# Side-chain swaps in an antibody Fv against a PAC domain-containing protein

The target was a PAC domain-containing protein from Hyphomicrobiales.

Target sequence: MPGDKADSDDALGYFMWSITDNRLIMDKITAECHGFAEPVASRGVTIEAILERIDIEMRDAVAKAIFDSITTGVFFDQRYKVNLPDGSKRWVVAKGRAIFDAENTPFLGIGSVRDISLRKDFHFEPRQ

Starting Fv: VH: EVTLKESGPALVKPTQTLTLTCTFSGFSLSLGILAVGWIRQPPGKALEWLANIEGNDDKYYNPSLKNRLTISKDTSKNQVVLTMTNMDPVDTATYYCARYALFVFDVWGQGTMVTVSS VL: DIQMTQSPSSLSASVGDRVTITCLASEDGYIGAAWYQQKPGKAPKLLIYAASSLYSGVPSRFSGSGSGTDYTLTISSLQPEDFATYYCQQSDEGTITFGGGTKVEIK

The predicted pose of the binder on its target:
Amino acid sequence: MPGDKADSDDALGYFMWSITDNRLIMDKITAECHGFAEPVASRGVTIEAILERIDIEMRDAVAKAIFDSITTGVFFDQRYKVNLPDGSKRWVVAKGRAIFDAENTPFLGIGSVRDISLRKDFHFEPRQ
Amino acid sequence: EVTLKESGPALVKPTQTLTLTCTFSGFSLSLGILAVGWIRQPPGKALEWLANIEGNDDKYYNPSLKNRLTISKDTSKNQVVLTMTNMDPVDTATYYCARYALFVFDVWGQGTMVTVSS
Amino acid sequence: DIQMTQSPSSLSASVGDRVTITCLASEDGYIGAAWYQQKPGKAPKLLIYAASSLYSGVPSRFSGSGSGTDYTLTISSLQPEDFATYYCQQSDEGTITFGGGTKVEIK
């Protein structure tokens, strides 16, 4: 139904990161949250390309959380601001986990992204 | 537990080729963006990065030394090998291997001292 | 290539002193600089990830700050086990660069 407002603030996107190939594939919602066109999102981008879209004030903390996930297996749960190519900004929450092989080596990351720009808890992080 | 250990000759003559082996455990280098790198440190001097090899076999070299360096791996043995040609007394150093994970070296070997002299 | 200029090259301090070490990068890396601690005869150990995040097991008296090209390591109250050499490091597009090191000696 066009114009249904039930899913605008709670739309959930998904990503799959081949850690093996350093190739992060995004669905439409996740791609829009990070400002990637669908052909680029379908081919996949590097984790560096994702980090470059994250606002510089939050990038180091997000990188640390990724590092912890791929070295120790802890759950990834980060809120960050994305600077889109058109100059606009978007707040997201990303959650995920690295999957390890039998030799304890991470090979796959999977997770979800939600745009939180319009939620009331958006103001939770303005003090850095 | 992740560990790395360097092995190779303690003494090399000038002009000879140095071959160093890093043997590691607790992770596999057959996958992905994890890498093993080599770093050297002359006595009393700073750390100098030499080369990295990733699980996907991508290789990166210090540009000032790349003509002298070759890095390779044998994933069945959990080993990385560094070869450095035309050794000179200025190359006398402790050589470390270390795991590289998302822009940093998080686990280091104990290092091996290589002396280059006649 | 990133060049890292670390200062001072050495310093003398007493137990309990606040110690500050700086690192200037010639250009931005992917993330903030890392810091390593190295004691004589030992391999370096990762101390700080991405400018300010403490690595597991690192005491809270260590802190890092900075962004872009300017980075600072601070030890808020120097302890006997902190006498060591400290290195910053940054990564950019397949190259990795260490600073020249700062030796912290007991006064």
């Amino acid at each position: 139904m066009p114009g249904d407002k039930a899913d605008s603030d709670d739309a959930l996107g998904y990503f799959m990161w081949s850690i093996t190939d350093n190739r992060l594939i995004m669905d439409k919602i996740t791609a829009e949250c990070h400002g990637f066109a669908e052909p680029v999102a379908s081919r996949g981008v590097t984790i560096e390309a994702i980090l470059e879209r994250i606002d510089i004030e939050m990038r180091d903390a997000v990188a640390k959380a990724i590092f912890d996930s791929i070295t120790t297996g802890v759950f990834f749960d980060q809120r960050y601001k994305v600077n889109l190519p058109d100059g606009s900004k978007r707040w997201v929450v990303a959650k995920g986990r690295a999957i390890f092989d039998a030799e304890n080596t991470p090979f796959l990351g999977i997770g979800s992204v939600r745009d939180i720009s319009l939620r009331k808890d958006f103001h939770f992080e303005p003090r850095q | 537990e992740v560990t790395l250990k360097e092995s190779g000759p303690a003494l090399v003559k000038p002009t000879q080729t140095l071959t160093l082996t890093c043997t590691f455990s607790g992770f596999s280098l057959s996958l992905g963006i994890l890498a093993v790198g080599w770093i050297r440190q002359p006595p009393g001097k700073a750390l100098e990065w030499l080369a990295n090899i990733e699980g996907n076999d991508d290789k990166y070299y210090n540009p000032s030394l790349k003509n002298r360096l070759t890095i390779s791996k044998d994933t069945s043995k959990n080993q990385v090998v560094l070869t450095m040609t035309n050794m000179d007394p200025v190359d006398t150093a402790t050589y470390y291997c270390a795991r590289y994970a998302l822009f940093v070296f998080d686990v280091w070997g104990q290092g091996t001292m290589v002396t280059v002299s006649s | 290539d990133i060049q890292m200029t670390q200062s001072p090259s050495s310093l003398s301090a007493s137990v309990g002193d606040r110690v500050t070490i700086t690192c200037l990068a010639s250009e931005d890396g992917y993330i903030g600089a890392a810091w390593y601690q190295q004691k004589p005869g030992k391999a370096p150990k990762l101390l700080i990830y991405a400018a300010s995040s403490l690595y597991s097991g690192v005491p809270s008296r260590f802190s890092g700050s900075g962004s872009g090209t300017d980075y600072t390591l601070t030890i808020s109250s120097l302890q006997p086990e902190d006498f060591a050499t400290y290195y910053c490091q940054q990564s950019d597009e397949g190259t990795i660069t260490f600073g020249g090191g700062t030796k912290v000696e007991i006064k």

All structures and binding effects here were model predictions, so experiments might show something different.

## HC Val104→Gln, LC Tyr30→Leu and LC Ile31→Val

This mutant had higher predicted affinity than the start and became the working design. (HC and LC are the binder's heavy and light chains, each numbered sequentially.)

In CDR-L1, Tyr30 had touched only target Glu48. Leu30 also reached target Leu51, Glu52 and Arg59, with a backbone hydrogen bond to the arginine. LC Val31 stayed on target Ala63 and HC Gln104 on target Phe67, while LC Tyr49 traded its Ala63 contact for a hydrogen bond to target Asp68. Smaller side chains may have let CDR-L1 settle against the helices, though this mutant alone could not separate the three swaps.

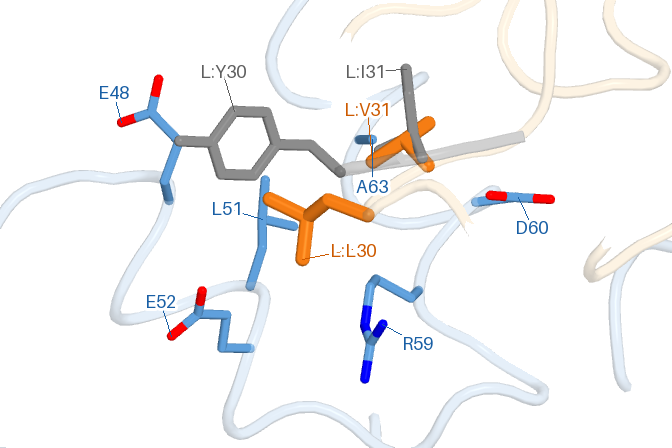
LC Tyr30→Leu and Ile31→Val near target Glu48, Leu51, Arg59 and Ala63, with old side chains gray, new ones orange and target residues blue. Throughout, dashed lines are the polar contacts of just the one model drawn; the discussion ignores those that don't recur across predictions.

## HC Gln104→Ile

For HC Gln104→Ile, the model expected binding to fall. Either side chain at this CDR-H3 position lay against target Phe67. With isoleucine, HC Leu102 gained target Ile70, and HC Phe103 exchanged target Glu48 for Ala63. A rigid, β-branched residue may have fitted less well than flexible glutamine, which stayed.

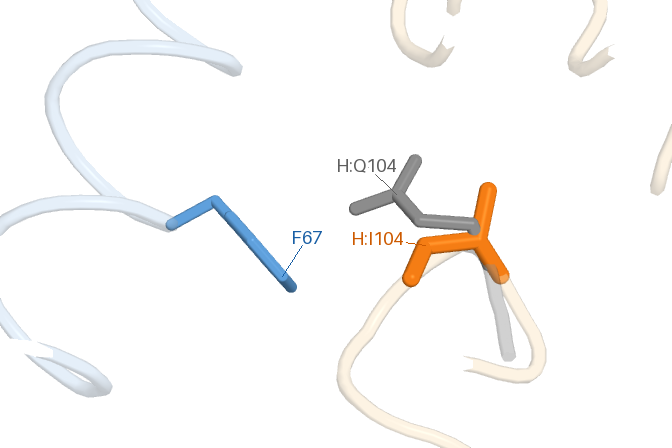
HC Gln104→Ile beside target Phe67.

## HC Gly32→Leu

HC Gly32→Leu was expected to weaken binding. This CDR-H1 glycine formed a main-chain hydrogen bond with target Thr20. Leucine preserved it and added contacts with target Asp21 and Asn22, but covering polar groups with a greasy side chain may have cost more than it returned.

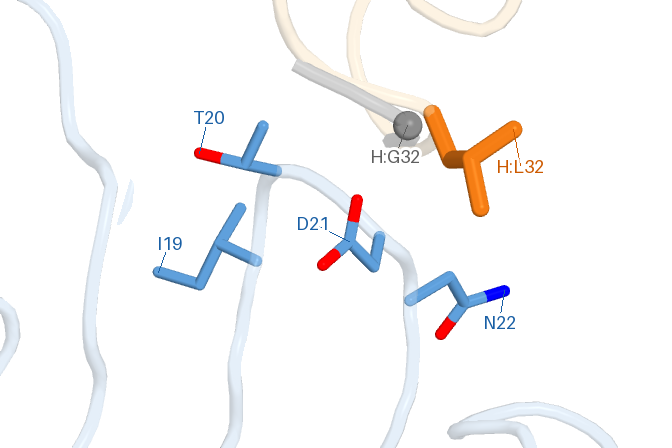
HC Gly32→Leu beside target Ile19, Thr20, Asp21 and Asn22.

## HC Ser30→Lys

HC Ser30→Lys seemed to enhance affinity in the model. Serine had no lasting partner on the target, whereas lysine reached from CDR-H1 to form a salt bridge with Glu103 in a target loop. Its length and positive charge probably explained the gain, which came even though HC Phe103 let go of target Glu48. Lys30 joined the working design.

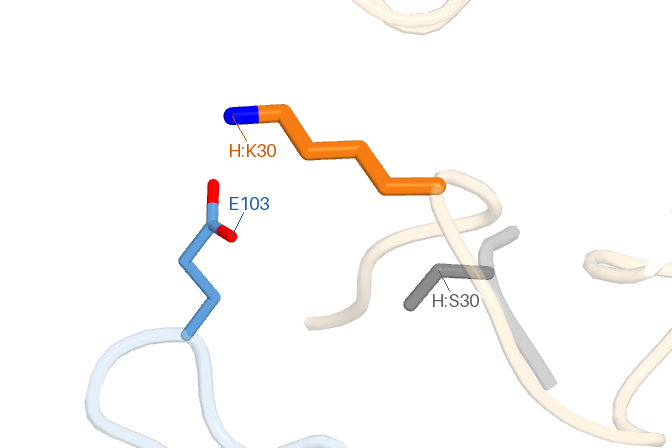
HC Ser30→Lys beside target Glu103.

## HC Gly32→Leu, HC Gly55→Ser and LC Ser53→Ala

With these three swaps, predicted affinity dropped far below that of the working design. HC Leu32 again met target Asp21 and Asn22. HC position 55, in CDR-H2, had no stable contact either way, and LC Ala53 touched target Lys64 as serine had.

CDR-H1 contacts also shifted: HC Leu31 gained some, but Ser28 lost target Glu103 and its backbone hydrogen bond to target Thr105, and HC Leu34 lost target Pro106. No single swap could be blamed for the whole drop.

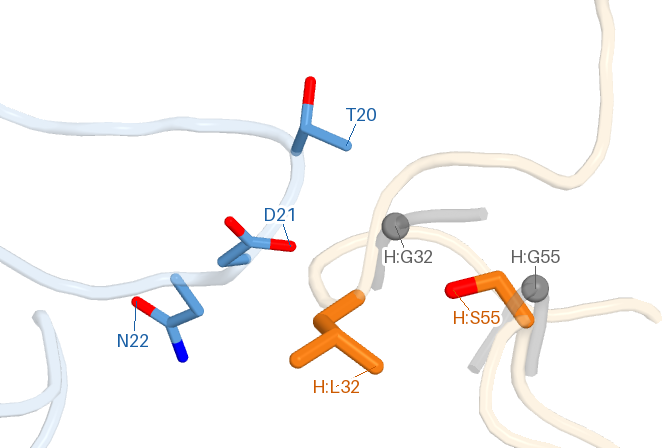
HC Gly32→Leu and Gly55→Ser with target Thr20, Asp21 and Asn22, the old binder overlaid on the new pose.

## HC Gly32→Leu, HC Ala101→Leu and LC Tyr55→Phe

For this combination, the model expected binding to fall sharply. HC Leu101 and LC Phe55 remained on target Phe67, and HC Leu32 added target Asp21. However, the HC Lys30 salt bridge disappeared, as did the hold of HC Ser28 on target Glu103 and Thr105. New packing elsewhere apparently could not replace those polar links.

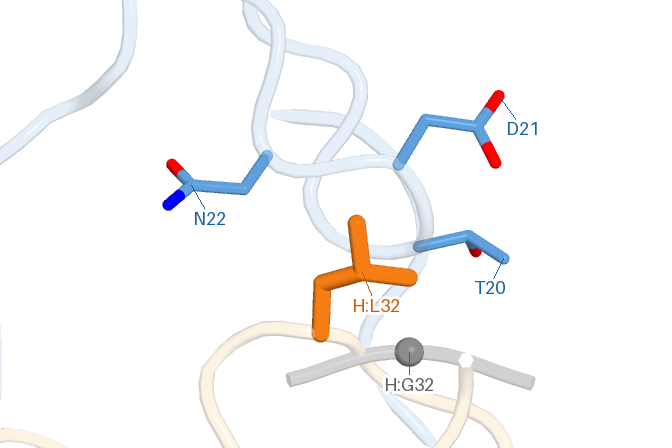
HC Gly32→Leu with target Thr20, Asp21 and Asn22, the old binder overlaid on the new pose.

## HC Ala101→Leu

On its own, HC Ala101→Leu was expected to weaken binding. Like alanine, leucine in this CDR-H3 spot contacted only target Phe67. HC Leu31, Leu102 and Phe103 picked up contacts, but HC Ser28 and Leu34 lost theirs on the target's Glu103–Pro106 loop. The extra bulk may have nudged the Fv enough to disturb CDR-H1.

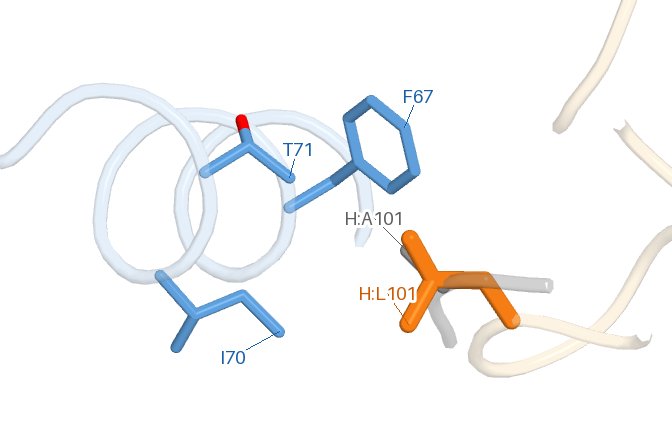
HC Ala101→Leu near target Phe67, Ile70 and Thr71.

## HC Gly32→Leu with HC Lys30 present

HC Gly32→Leu seemed to diminish modelled affinity in this background too. The bond to target Thr20 survived and leucine again lay against target Asp21 and Asn22. HC Leu31 and Ile33 gained packing, while HC Leu34 left target Pro106. Added contact evidently did not mean a better fit.

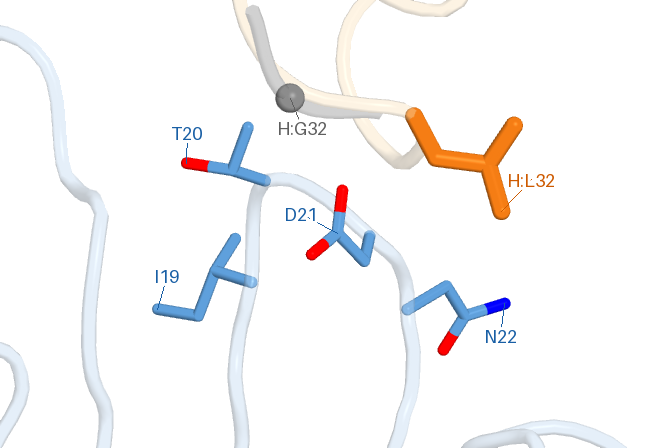
HC Gly32→Leu with target Ile19 through Asn22, the old binder overlaid on the new pose.

## HC Gly26→Ser

The HC Gly26→Ser mutant roughly matched the working design in predicted affinity. Both residues made a backbone hydrogen bond from CDR-H1 to target Asn104, so the hydroxyl appeared to add nothing. Glycine was kept.

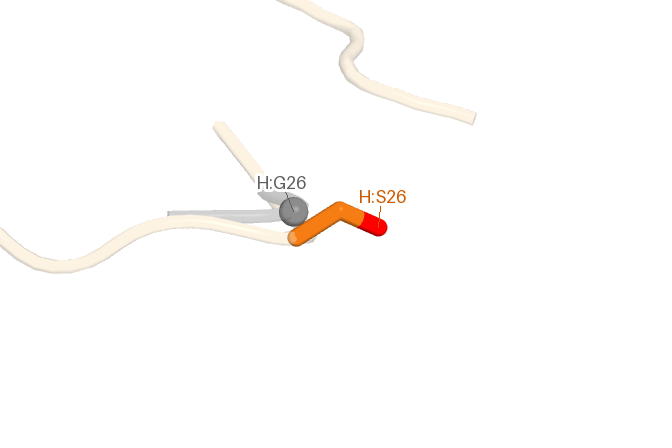
HC Gly26→Ser, with no target residue close enough to draw.

## LC Val31→Ile

For the reversion LC Val31→Ile, the model expected binding to fall. Isoleucine kept target Ala63 and added target Leu51 and Arg59, while LC Ala50 lost target Lys64. The extra carbon may have crowded a snug site between the helices. Valine stayed, now with evidence of its own benefit.

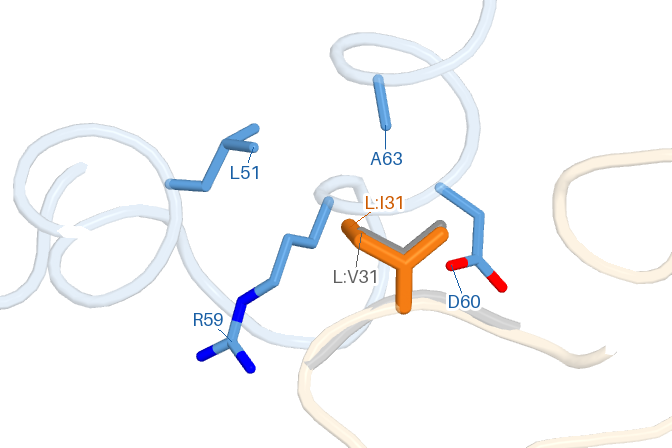
LC Val31→Ile among target Leu51, Arg59, Asp60 and Ala63.

## HC Asp106→Met

HC Asp106→Met was expected to weaken binding greatly. Both residues touched target Phe67 from CDR-H3, so the local contacts did not explain it. Farther away, HC Ser28 and Leu34 again lost their grip on the target loop, which suggested an indirect effect on the pose.

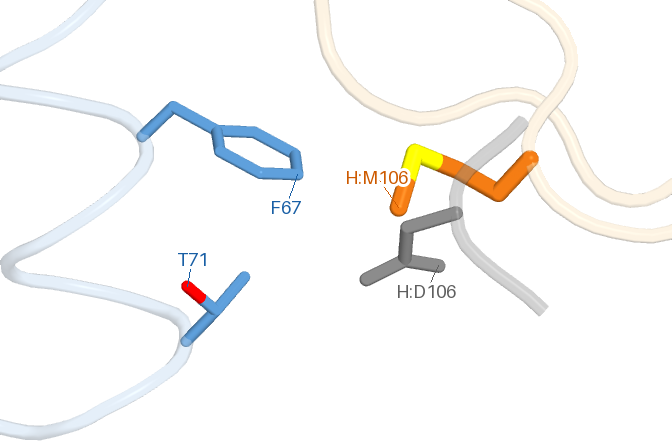
HC Asp106→Met near target Phe67 and Thr71.

## HC Ile33→Leu, HC Phe103→Tyr and LC Tyr49→Arg

Together, these swaps seemed to diminish predicted affinity severely. HC Ile33 had nestled against target Trp17, Ile19 and Asn22, and HC Phe103 against target Leu51. The framework residue LC Tyr49 had contacted target Lys64 and Phe67 and hydrogen-bonded to Asp68. The mutant could not be placed reliably on the target, leaving both its contacts and the responsible swap unknown.

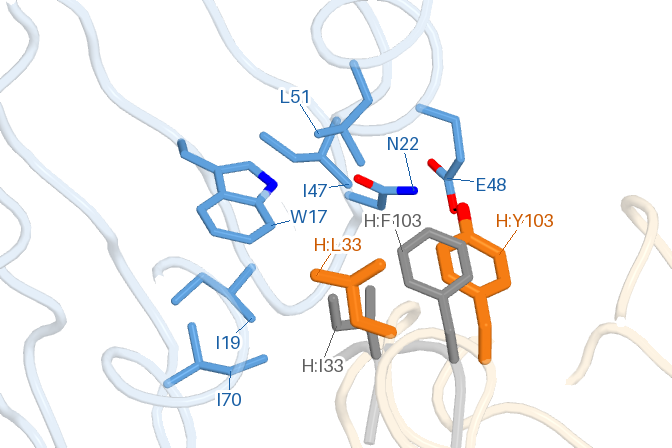
HC Ile33→Leu and Phe103→Tyr with target residues including Trp17, Ile19, Asn22 and Leu51.

## LC Tyr55→Glu

The LC Tyr55→Glu mutant had far lower predicted affinity than the working design. The CDR-L2 tyrosine had rested on target Phe67, but glutamate found no steady partner, and the target contacts of HC Ser28 and Leu34 went too. A carboxylate was probably a poor substitute for a ring beside this aromatic surface.

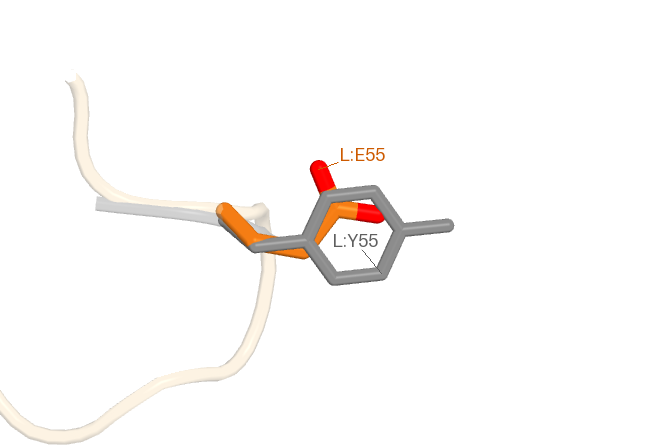
LC Tyr55→Glu, the old binder overlaid on the new pose, with no target residue close enough to draw.

## HC Phe27→His, HC Ser28→Arg and HC Gly32→Asn

For these CDR-H1 swaps, the model expected binding to hold about level. HC His27 only grazed the target, like the phenylalanine before it. HC Arg28 merely brushed target Glu103 and Thr105, giving up serine's backbone hydrogen bond, while HC Asn32 bonded to and leaned on target Thr20.

A new salt bridge from HC Lys30 to target Asp101 and a hydrogen bond from HC Asn56 to the target Asp21 backbone may have offset the losses. The swaps were not carried forward.

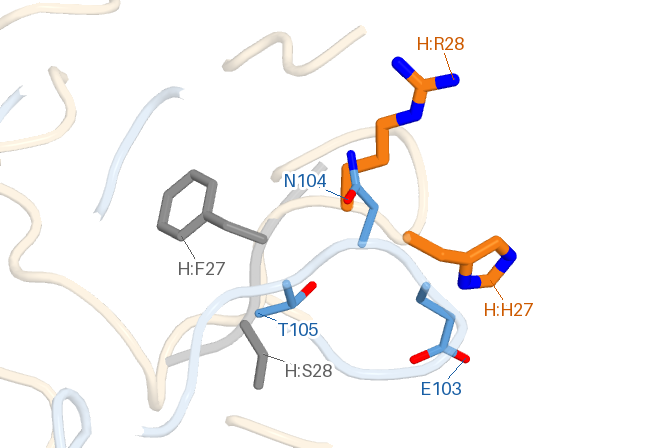
HC Ser28→Arg and Phe27→His near target Glu103, Asn104 and Thr105, the old binder overlaid on the new pose.

## The final design and what the target wanted

The best design combined HC Ser30→Lys, HC Val104→Gln, LC Tyr30→Leu and LC Ile31→Val, and was predicted to bind far better than the start.

Final Fv: VH: EVTLKESGPALVKPTQTLTLTCTFSGFSLKLGILAVGWIRQPPGKALEWLANIEGNDDKYYNPSLKNRLTISKDTSKNQVVLTMTNMDPVDTATYYCARYALFQFDVWGQGTMVTVSS VL: DIQMTQSPSSLSASVGDRVTITCLASEDGLVGAAWYQQKPGKAPKLLIYAASSLYSGVPSRFSGSGSGTDYTLTISSLQPEDFATYYCQQSDEGTITFGGGTKVEIK

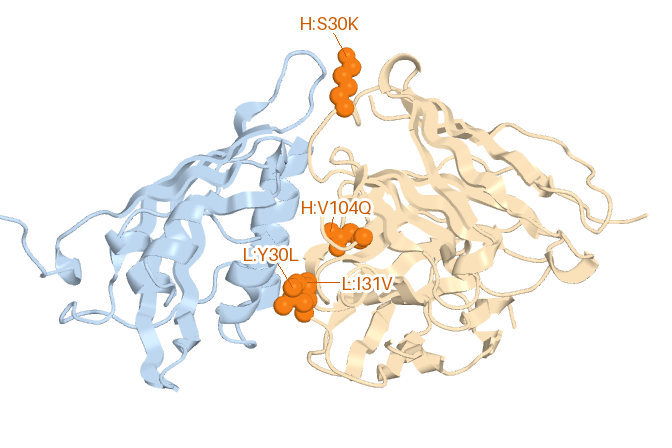
The whole final complex, with the target pale blue, the binder pale orange and side chains that differ from the start as orange spheres.

Around target Phe67, the predictions favored a mixed surface: small HC Ala101, polar HC Gln104, acidic HC Asp106 and aromatic LC Tyr55. Along the helices bearing target Leu51 and Ala63, they favored compact aliphatic residues, namely LC Val31 and, though never tested alone, LC Leu30. Hydrophobic HC Ile33, Leu102 and Phe103 and aromatic LC Tyr49 also carried the interface, but their individual needs were not isolated.

In CDR-H1, the predictions favored a long, positive side chain at HC 30 facing target Glu103, and generally kept backbone bonds to target Thr20 and Thr105. Glycine suited HC 32, with asparagine tolerated in one combination. They disfavored leucine at HC 32, isoleucine at LC 31, glutamate at LC 55 and bulky hydrophobic replacements at HC 101, 104 and 106, even where those added contacts.